# Reading a nanobody's interface with ClpS

A phenylalanine on a helix of bacterial ClpS, the ATP-dependent Clp protease adapter protein, lies at the heart of this binding site, with nonpolar and charged residues around it. The binder facing it is a 116-residue nanobody. All structures here, and all judgments of whether binding rises or falls, are computed rather than measured.

Target sequence: MPDLPDRADDAEVLSETASKLEKPKLYKVLLHNDDFTTMDFVVFILSHVFSRPEAESIAIMLQVHNEGVGVAGIYPYEIATMKADKATNLAKAREFPLLCTIEEE

Starting nanobody: QVQLVESGGGLVQPGGRLRLSCAASGFTSSILFVQWYRQSPGTERELVAAIGGEDPFTDYGDSVKGRFTISRDNAKTTVYLEMNSLKPEDTATYYCSALTLRGKYWGRGTQVTVSS

A model of the two together, with the target as the first chain:
């Protein structure tokens, strides 16, 4: 008796399709401490590039200063890259060595 | 005692120029940065420009880049916004703000109107 072509294949296709519909990966943008980038500049970057509330921007800046690294924000890959690039370009314009990296959450 | 006082607003024709001033006094904490914001009726407040308190880094909103220049005096008590090539879209109340480790402070605003 020939299998109906859609029954078992439909279940397998739906299972693979559901597996491939995983949510988009999110990426942390990390700011790294250095001896030259000023605190006022880090707070500005956090509030204006990463849209953090200004109280949180101050808290994250202090975390970067005291712990060596802080999370600026979490975004889909394109947005994380765009924001890290903007922060880097603003830092380069001031000759600050601010290091921004991206890692998967 | 903390005060931010804006001045220099007014009526100007398209293509004209204005210089806004923000005089800061009474601060006991270091200012992290000073910003100019603007707001038209029915819109959200928009960042126009920022300047650092210690390091004089600057940043500008996309709609004003190339036309506006933020600066400050040597004593770091007055921040300026030089506005050139003004457009009707620049019509708004302009607010100065200062961020410190202890909080954010705002001036009362100054009106800029760009109209024929």
């Amino acid at each position: 008796m020939p299998d109906l072509p859609d029954r078992a294949d439909d279940a397998e296709v739906l299972s693979e399709t559901a597996s491939k519909l995983e949510k988009p990966k999110l990426y942390k943008v990390l700011l790294h401490n250095d001896d030259f980038t000023t605190m006022d500049f880090v707070v500005f970057i956090l509030s204006h590039v990463f849209s953090r509330p200004e109280a949180e921007s101050i808290a994250i800046m202090l975390q970067v200063h005291n712990e060596g690294v802080g999370v600026a924000g979490i975004y889909p890959y394109e947005i994380a890259t765009m924001k890290a690039d903007k922060a880097t370009n603003l830092a380069k314009a001031r000759e600050f060595p601010l290091l921004c990296t991206i890692e998967e959450e | 005692q903390v005060q931010l006082v804006e001045s220099g607003g007014g009526l100007v024709q398209p293509g004209g120029r204005l210089r806004l001033s923000c005089a800061a006094s009474g601060f006991t904490s270091s200012i992290l940065f000073v910003q100019w914001y603007r707001q038209s009726p029915g819109t959200e407040r928009e960042l126009v420009a920022a300047i650092g308190g210690e390091d004089p880094f600057t940043d500008y909103g996309d709609s004003v880049k190339g036309r506006f220049t933020i600066s400050r005096d040597n004593a770091k008590t007055t921040v300026y916004l030089e506005m050139n090539s003004l457009k009707p879209e620049d019509t708004a109340t302009y607010y100065c703000s200062a961020l410190t480790l202890r909080g954010k402070y705002w001036g009362r605003g100054t009106q800029v109107t760009v109209s024929s």

Residues are numbered sequentially along each chain, without an antibody numbering scheme. The central phenylalanine is target F44, initially surrounded by binder F33, A50, F57 and D59. Each round mutates the working design, the best so far, and mutations carry forward only where stated.

## 1. G52→A

If G52→A were adopted, would it be worth keeping? No, predicted binding declines with it.

Binder G52, in CDR2, only grazes target D40. The added methyl group reaches target F44, but binder F57 loses contact with target D40, and binder F33 shifts from target H48 toward S47 and E54. The new contact may come at the price of displacing its neighbours.

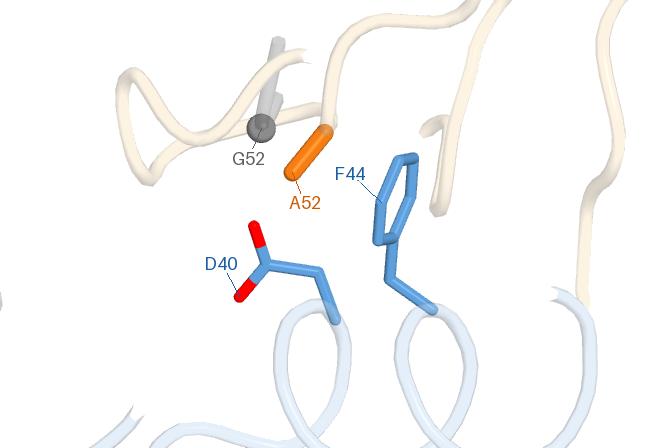
G52→A beside target D40 and F44, with the old residue in gray, the new one in orange and the target's residues in blue. Throughout, dashed lines are the polar contacts of just the one model drawn; the text follows the consensus of the predictions, so the two can differ.

## 2. D59→V

Will D59→V let the binder engage the target more strongly? No, far less strongly, according to the prediction.

Binder D59, in CDR2, rests against target F44. Valine might seem a natural partner for an aromatic ring, yet the variant cannot be placed reliably on the target. Aspartate's shape or polarity may matter, though there are no new contacts to show how.

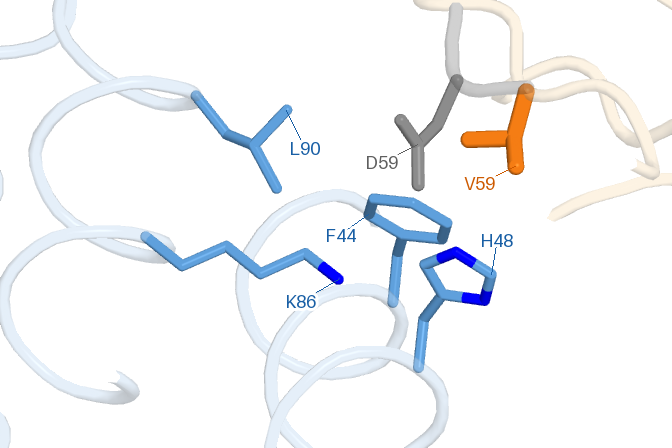
D59→V with target F44, H48, K86 and L90.

## 3. G52→H

Does G52→H weaken or strengthen the binder's grip? It greatly weakens the modelled grip.

Glycine sits just within reach of target D40, and with histidine no dependable binding arrangement emerges. A bulky ring probably cannot fit this part of CDR2.

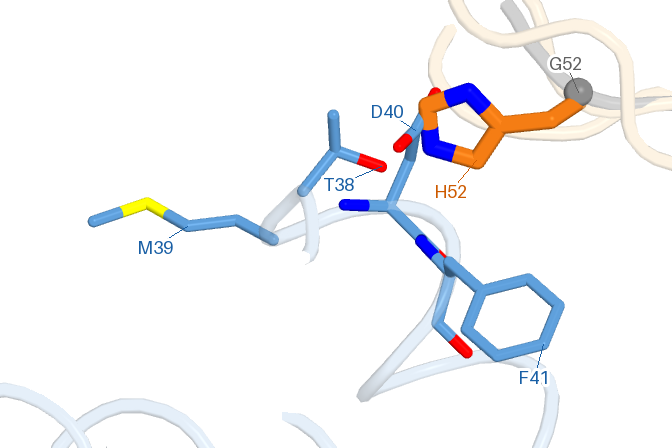
G52→H laid onto the earlier design's pose, near target T38, M39, D40 and F41.

## 4. P56→E

If P56→E were the only difference from the working design, would binding remain the same? No, it is predicted to decrease.

Glutamate could in principle pair with target R94, but it only brushes that residue, as proline did. Meanwhile binder F33 and L47 lose target H48, and binder A50 loses target F44. Replacing the rigid proline may shift CDR2 without earning a salt bridge in return.

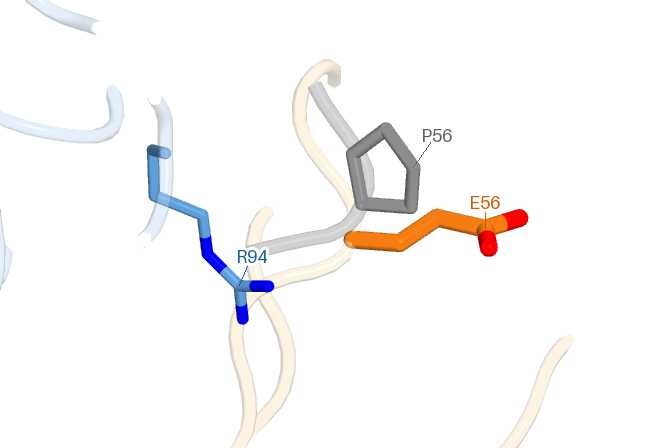
P56→E beside target R94.

## 5. F33→W

Would F33→W be worth keeping for binding purposes? No, computed binding falls.

Binder F33, in CDR1, lies against target V43, F44 and H48. Tryptophan keeps the first two, reaches target S47 and hydrogen-bonds to target E54, but leaves H48. Binder Q35 and L47 also lose H48, although binder D59 gains a hydrogen bond to it, and binder L32 loses target V43. The larger ring seems to disturb more than it adds.

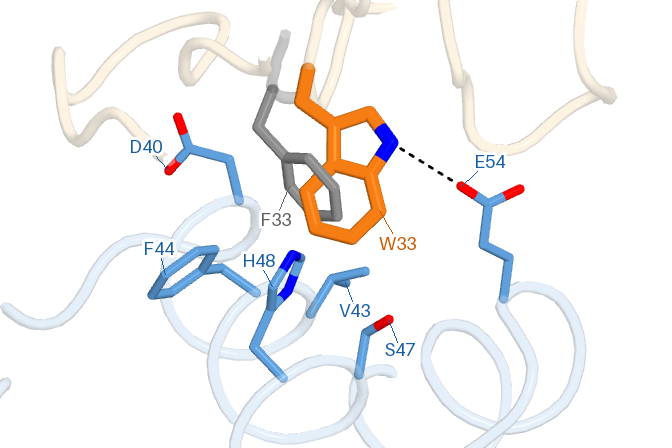
F33→W among target V43, F44, S47, H48 and E54.

## 6. E54→D

Will the binder's E54→D make it hold the target more strongly? No, it is expected to hold much less strongly.

This CDR2 glutamate makes a backbone hydrogen bond to target D40. The aspartate variant yields no trustworthy complex. One possible reason is that the shorter side chain holds its negative charge too near the acidic D40.

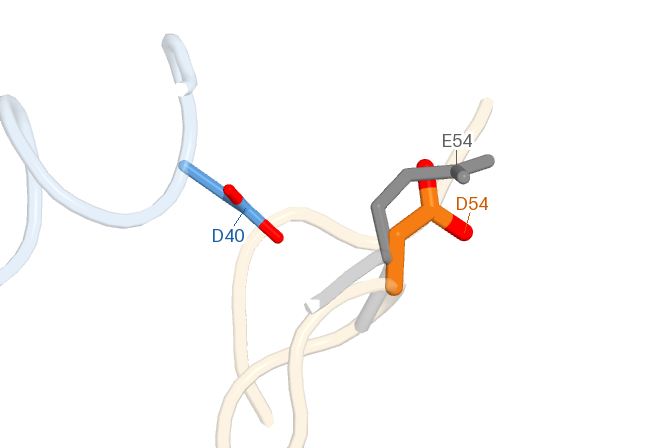
Binder E54→D beside target D40.

## 7. F33→Y

Does F33→Y loosen or tighten the grip on ClpS? It tightens the predicted grip, and Y33 joins the working design.

Tyrosine preserves the ring's contacts with target V43, F44 and H48, and adds hydrogen bonds to target S47 and E54. Only the contact between binder framework residue L47 and target H48 disappears. Unlike tryptophan, tyrosine appears to reach the polar residues while leaving the ring well seated.

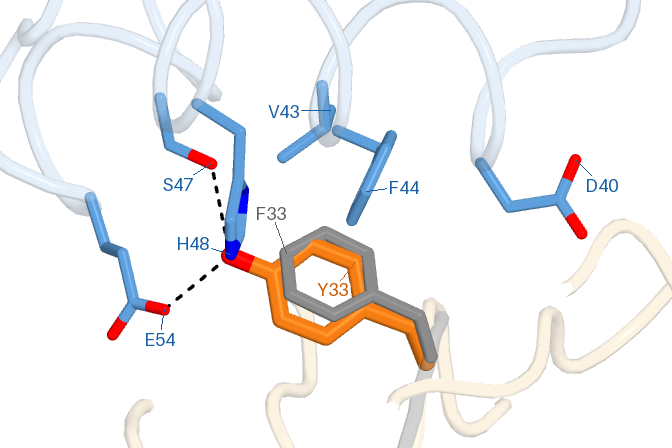
F33→Y among target V43, F44, S47, H48 and E54.

## 8. P56→E + L99→F + L101→F

With P56→E + L99→F + L101→F, would binding stay the same? No, it would drop sharply in the model.

In CDR3, binder L99 leans on target E54 and I58, while binder L101 skims target I58 and M61. The variant has no reliable placement. The rings may crowd this surface, but P56→E was already unfavourable alone, so the blame cannot be divided.

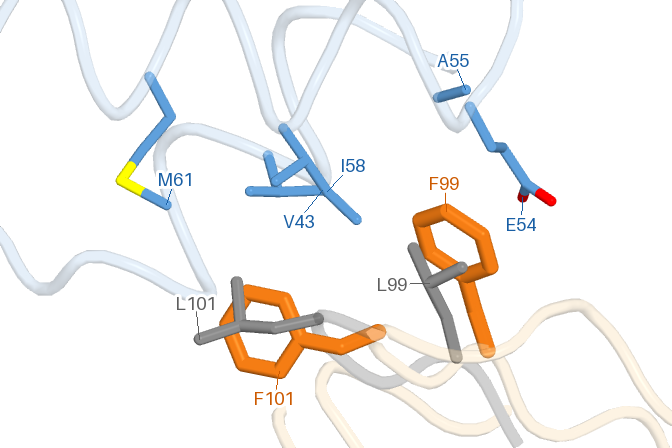
L99→F + L101→F near target V43, E54, A55, I58 and M61.

## 9. G52→A

With Y33 in place, is G52→A worth adopting? No, predicted binding declines.

Alanine again reaches target F44, and small gains appear elsewhere, including binder A50 against target H48. As in round 1, however, binder F57 loses target D40, which suggests that the methyl group and this ring are hard to accommodate together.

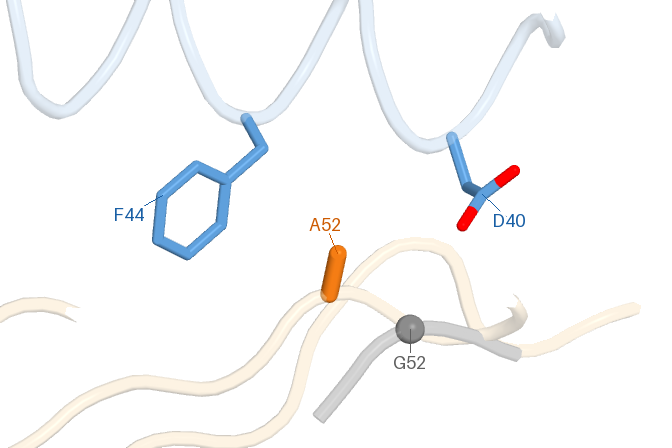
G52→A with target D40 and F44.

## 10. G53→R

Will G53→R let the binder engage more strongly? No, the computed engagement is far weaker.

This CDR2 position keeps its backbone hydrogen bond to target D40, but arginine forms no salt bridge there. A close approach of like charges, binder E54 and target D40, even disappears, so the contacts do not explain the loss. The loop may need glycine's backbone freedom.

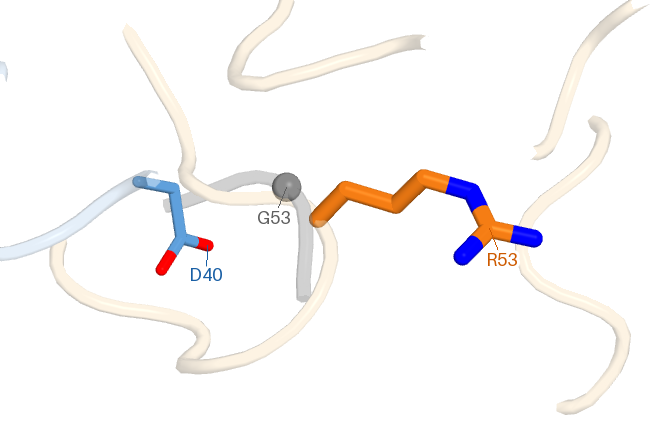
G53→R beside target D40.

## 11. L32→F + Y33→I + D59→V

Does L32→F + Y33→I + D59→V weaken or strengthen the grip? It is predicted to weaken it severely.

Binder L32, in CDR1, normally nestles against target D40, V43 and I58, but this variant finds no convincing fit. Isoleucine cannot make the hydrogen bonds of binder Y33, and D59→V was damaging alone. Any of the three mutations could contribute.

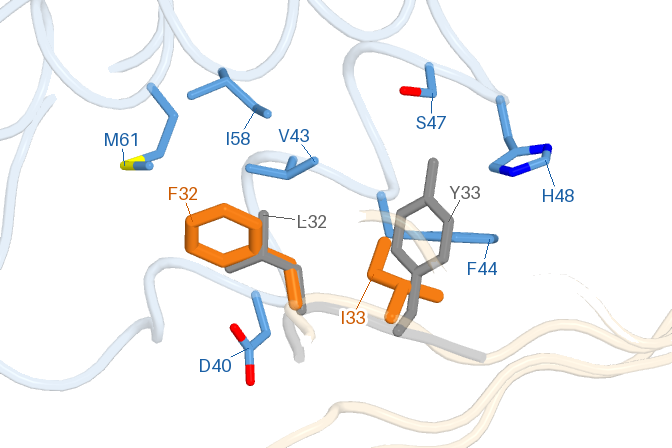
L32→F + Y33→I near target D40, V43, F44, S47, H48 and I58.

## 12. K104→H

If K104→H were the only change, would binding hold steady? No, modelled binding would fall steeply.

Binder K104, in CDR3, forms a salt bridge with target E54. Histidine still touches that glutamate and hydrogen-bonds to it, but the salt bridge is gone. Since histidine is mostly uncharged at neutral pH, the positive charge is probably what counts.

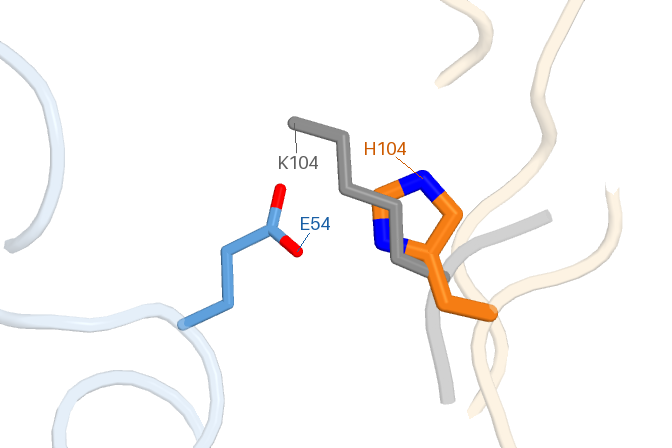
K104→H beside target E54.

## 13. E54→I

Would the binder's E54→I be worth keeping? Yes, predicted binding improves, and I54 enters the working design.

The glutamate touched target T38 but put a negative charge close to target D40. Isoleucine retains the T38 contact and the backbone hydrogen bond to D40, and now rests against D40 too. Binder D55 also reaches target T38. Trading repulsion for a neutral contact plausibly explains the gain, and fits the poor result with aspartate.

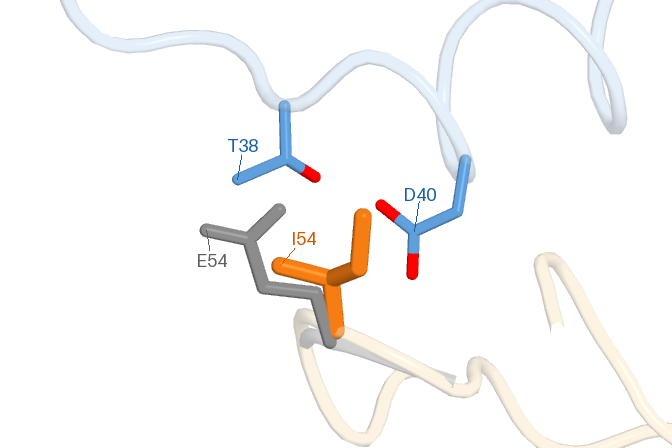
Binder E54→I beside target T38 and D40.

## 14. G52→A

Alongside Y33 and I54, will G52→A give stronger engagement? No, it is predicted to be much weaker.

Alanine once more meets target F44 while binder F57 loses target D40. This time binder I54 and D55 also leave target T38. Crowding within CDR2 is again a plausible cause.

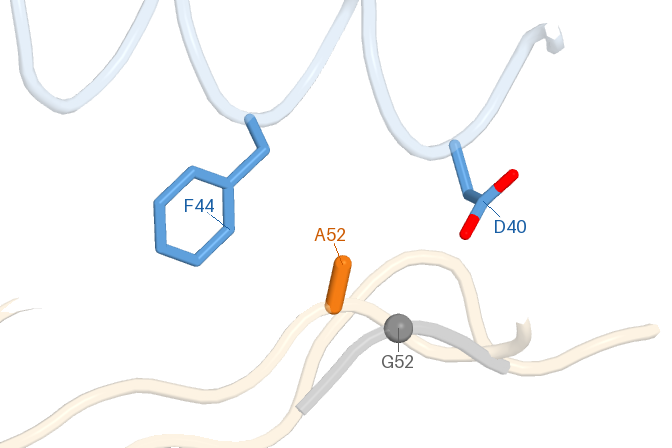
G52→A near target D40 and F44.

## 15. L32→N + G53→K + F57→I

Does L32→N + G53→K + F57→I strengthen or weaken the binder's hold? It weakens the computed hold drastically.

Binder F57, in CDR2, had spanned target D40, F41, F44 and R94, and the variant cannot be positioned with confidence. It also makes the nonpolar binder L32 polar and replaces the glycine that proved sensitive in round 10, so no single cause stands out.

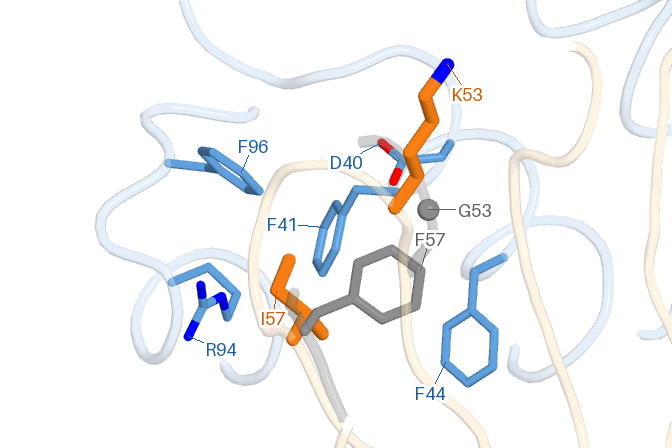
G53→K + F57→I laid onto the earlier design's pose, near target D40, F41, F44, R94 and F96.

## 16. G52→A + P56→D + F57→V

If G52→A + P56→D + F57→V were the only differences, would binding remain the same? No, it is predicted to increase, and all three join the working design.

Binder A52 meets target F44, while V57 keeps the old ring's contacts with target F41, F44 and R94 but not D40. Binder D56, like proline, scarcely reaches target R94. Binder Y33 settles against target S47 and E54, and binder A50 against target H48.

The contacts with target T38 vanish, as in round 14, so contact changes alone hardly separate these opposite outcomes. The smaller valine may make room for alanine, but no variant isolates that effect from P56→D.

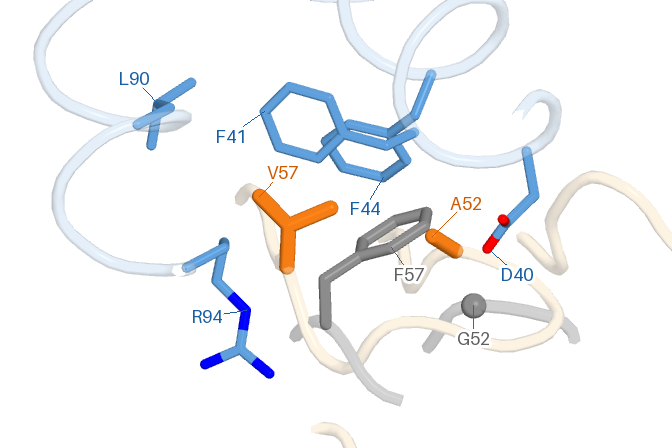
G52→A + F57→V among target D40, F41, F44, L90 and R94.

## 17. G53→K + D56→W + T58→Y

Is G53→K + D56→W + T58→Y worth adopting? No, expected binding declines greatly.

These CDR2 positions lie at the fringe of target D40, R94 and F44, respectively. Enlarging all three leaves no credible bound arrangement. Losing binder G53 is again a suspect, though the other mutations may contribute.

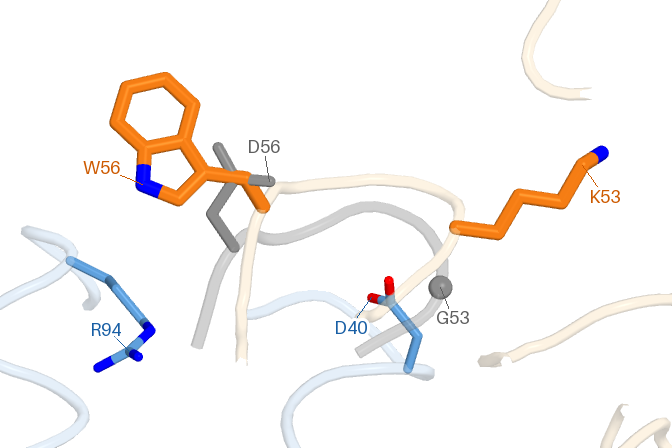
G53→K + D56→W near target D40 and R94.

## 18. L32→H + A50→Y + G53→Y

Will L32→H + A50→Y + G53→Y let the binder engage more strongly? No, far less strongly in the prediction.

The nanobody adopts a different pose. Binder A50 lay against target F44 and H48, whereas Y50 meets target I79, M82 and K83, hydrogen-bonding to K83. Binder H32 and Y53 find no lasting partners. The original fit probably cannot accommodate these rings together.

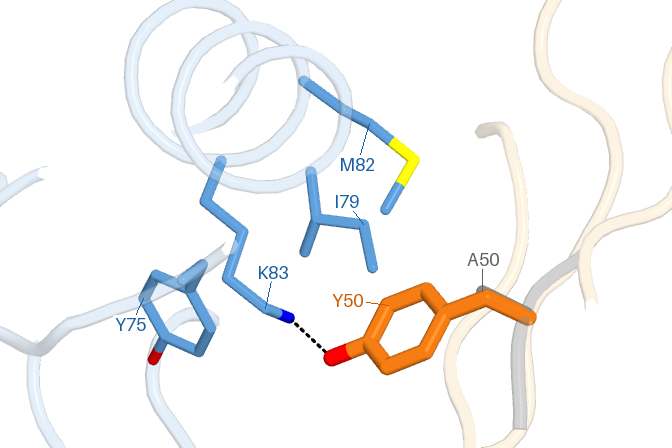
A50→Y with the old binder laid onto the new pose, near target Y75, I79, M82 and K83.

## The resulting design

The best design overall comes from round 16 and carries F33→Y + G52→A + E54→I + P56→D + F57→V. Its interface is modelled with confidence, and it is predicted to bind far better than the starting nanobody.

Final sequence: QVQLVESGGGLVQPGGRLRLSCAASGFTSSILYVQWYRQSPGTERELVAAIAGIDDVTDYGDSVKGRFTISRDNAKTTVYLEMNSLKPEDTATYYCSALTLRGKYWGRGTQVTVSS

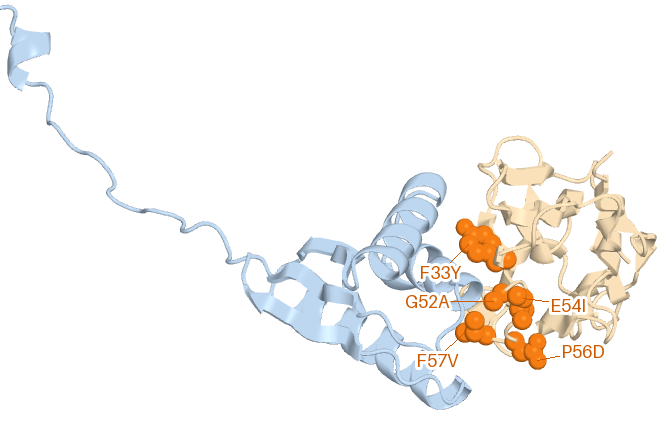
The whole final complex, with the target in pale blue, the binder in pale orange and side chains that differ from the start as orange spheres.

## What does ClpS want from a binder?

Around target F44, the predictions favor tyrosine at binder position 33, combining ring contacts with hydrogen bonds to target S47 and E54. Compact binder residues A50, A52 and V57 complete this patch with D59, although A52 is favored only in company with D56 and V57. Nearby, binder Q35 hydrogen-bonds to target H48, and the binder's leucines 32 and 99 cover target I58.

At the charged edges, the predictions favor glycine at binder position 53 and a neutral, nonpolar residue at 54, beside target D40. The best design also keeps salt bridges from binder D55 to target R94 and from binder K104 to target E54.

On the binder, they argue against an acid at 54, tryptophan at 33, bulk at 52 or 53, valine at 59 and loss of the positive charge at 104. Extra contacts alone do not ensure better predicted binding, and a mutation that fails by itself can still belong to a favorable combination.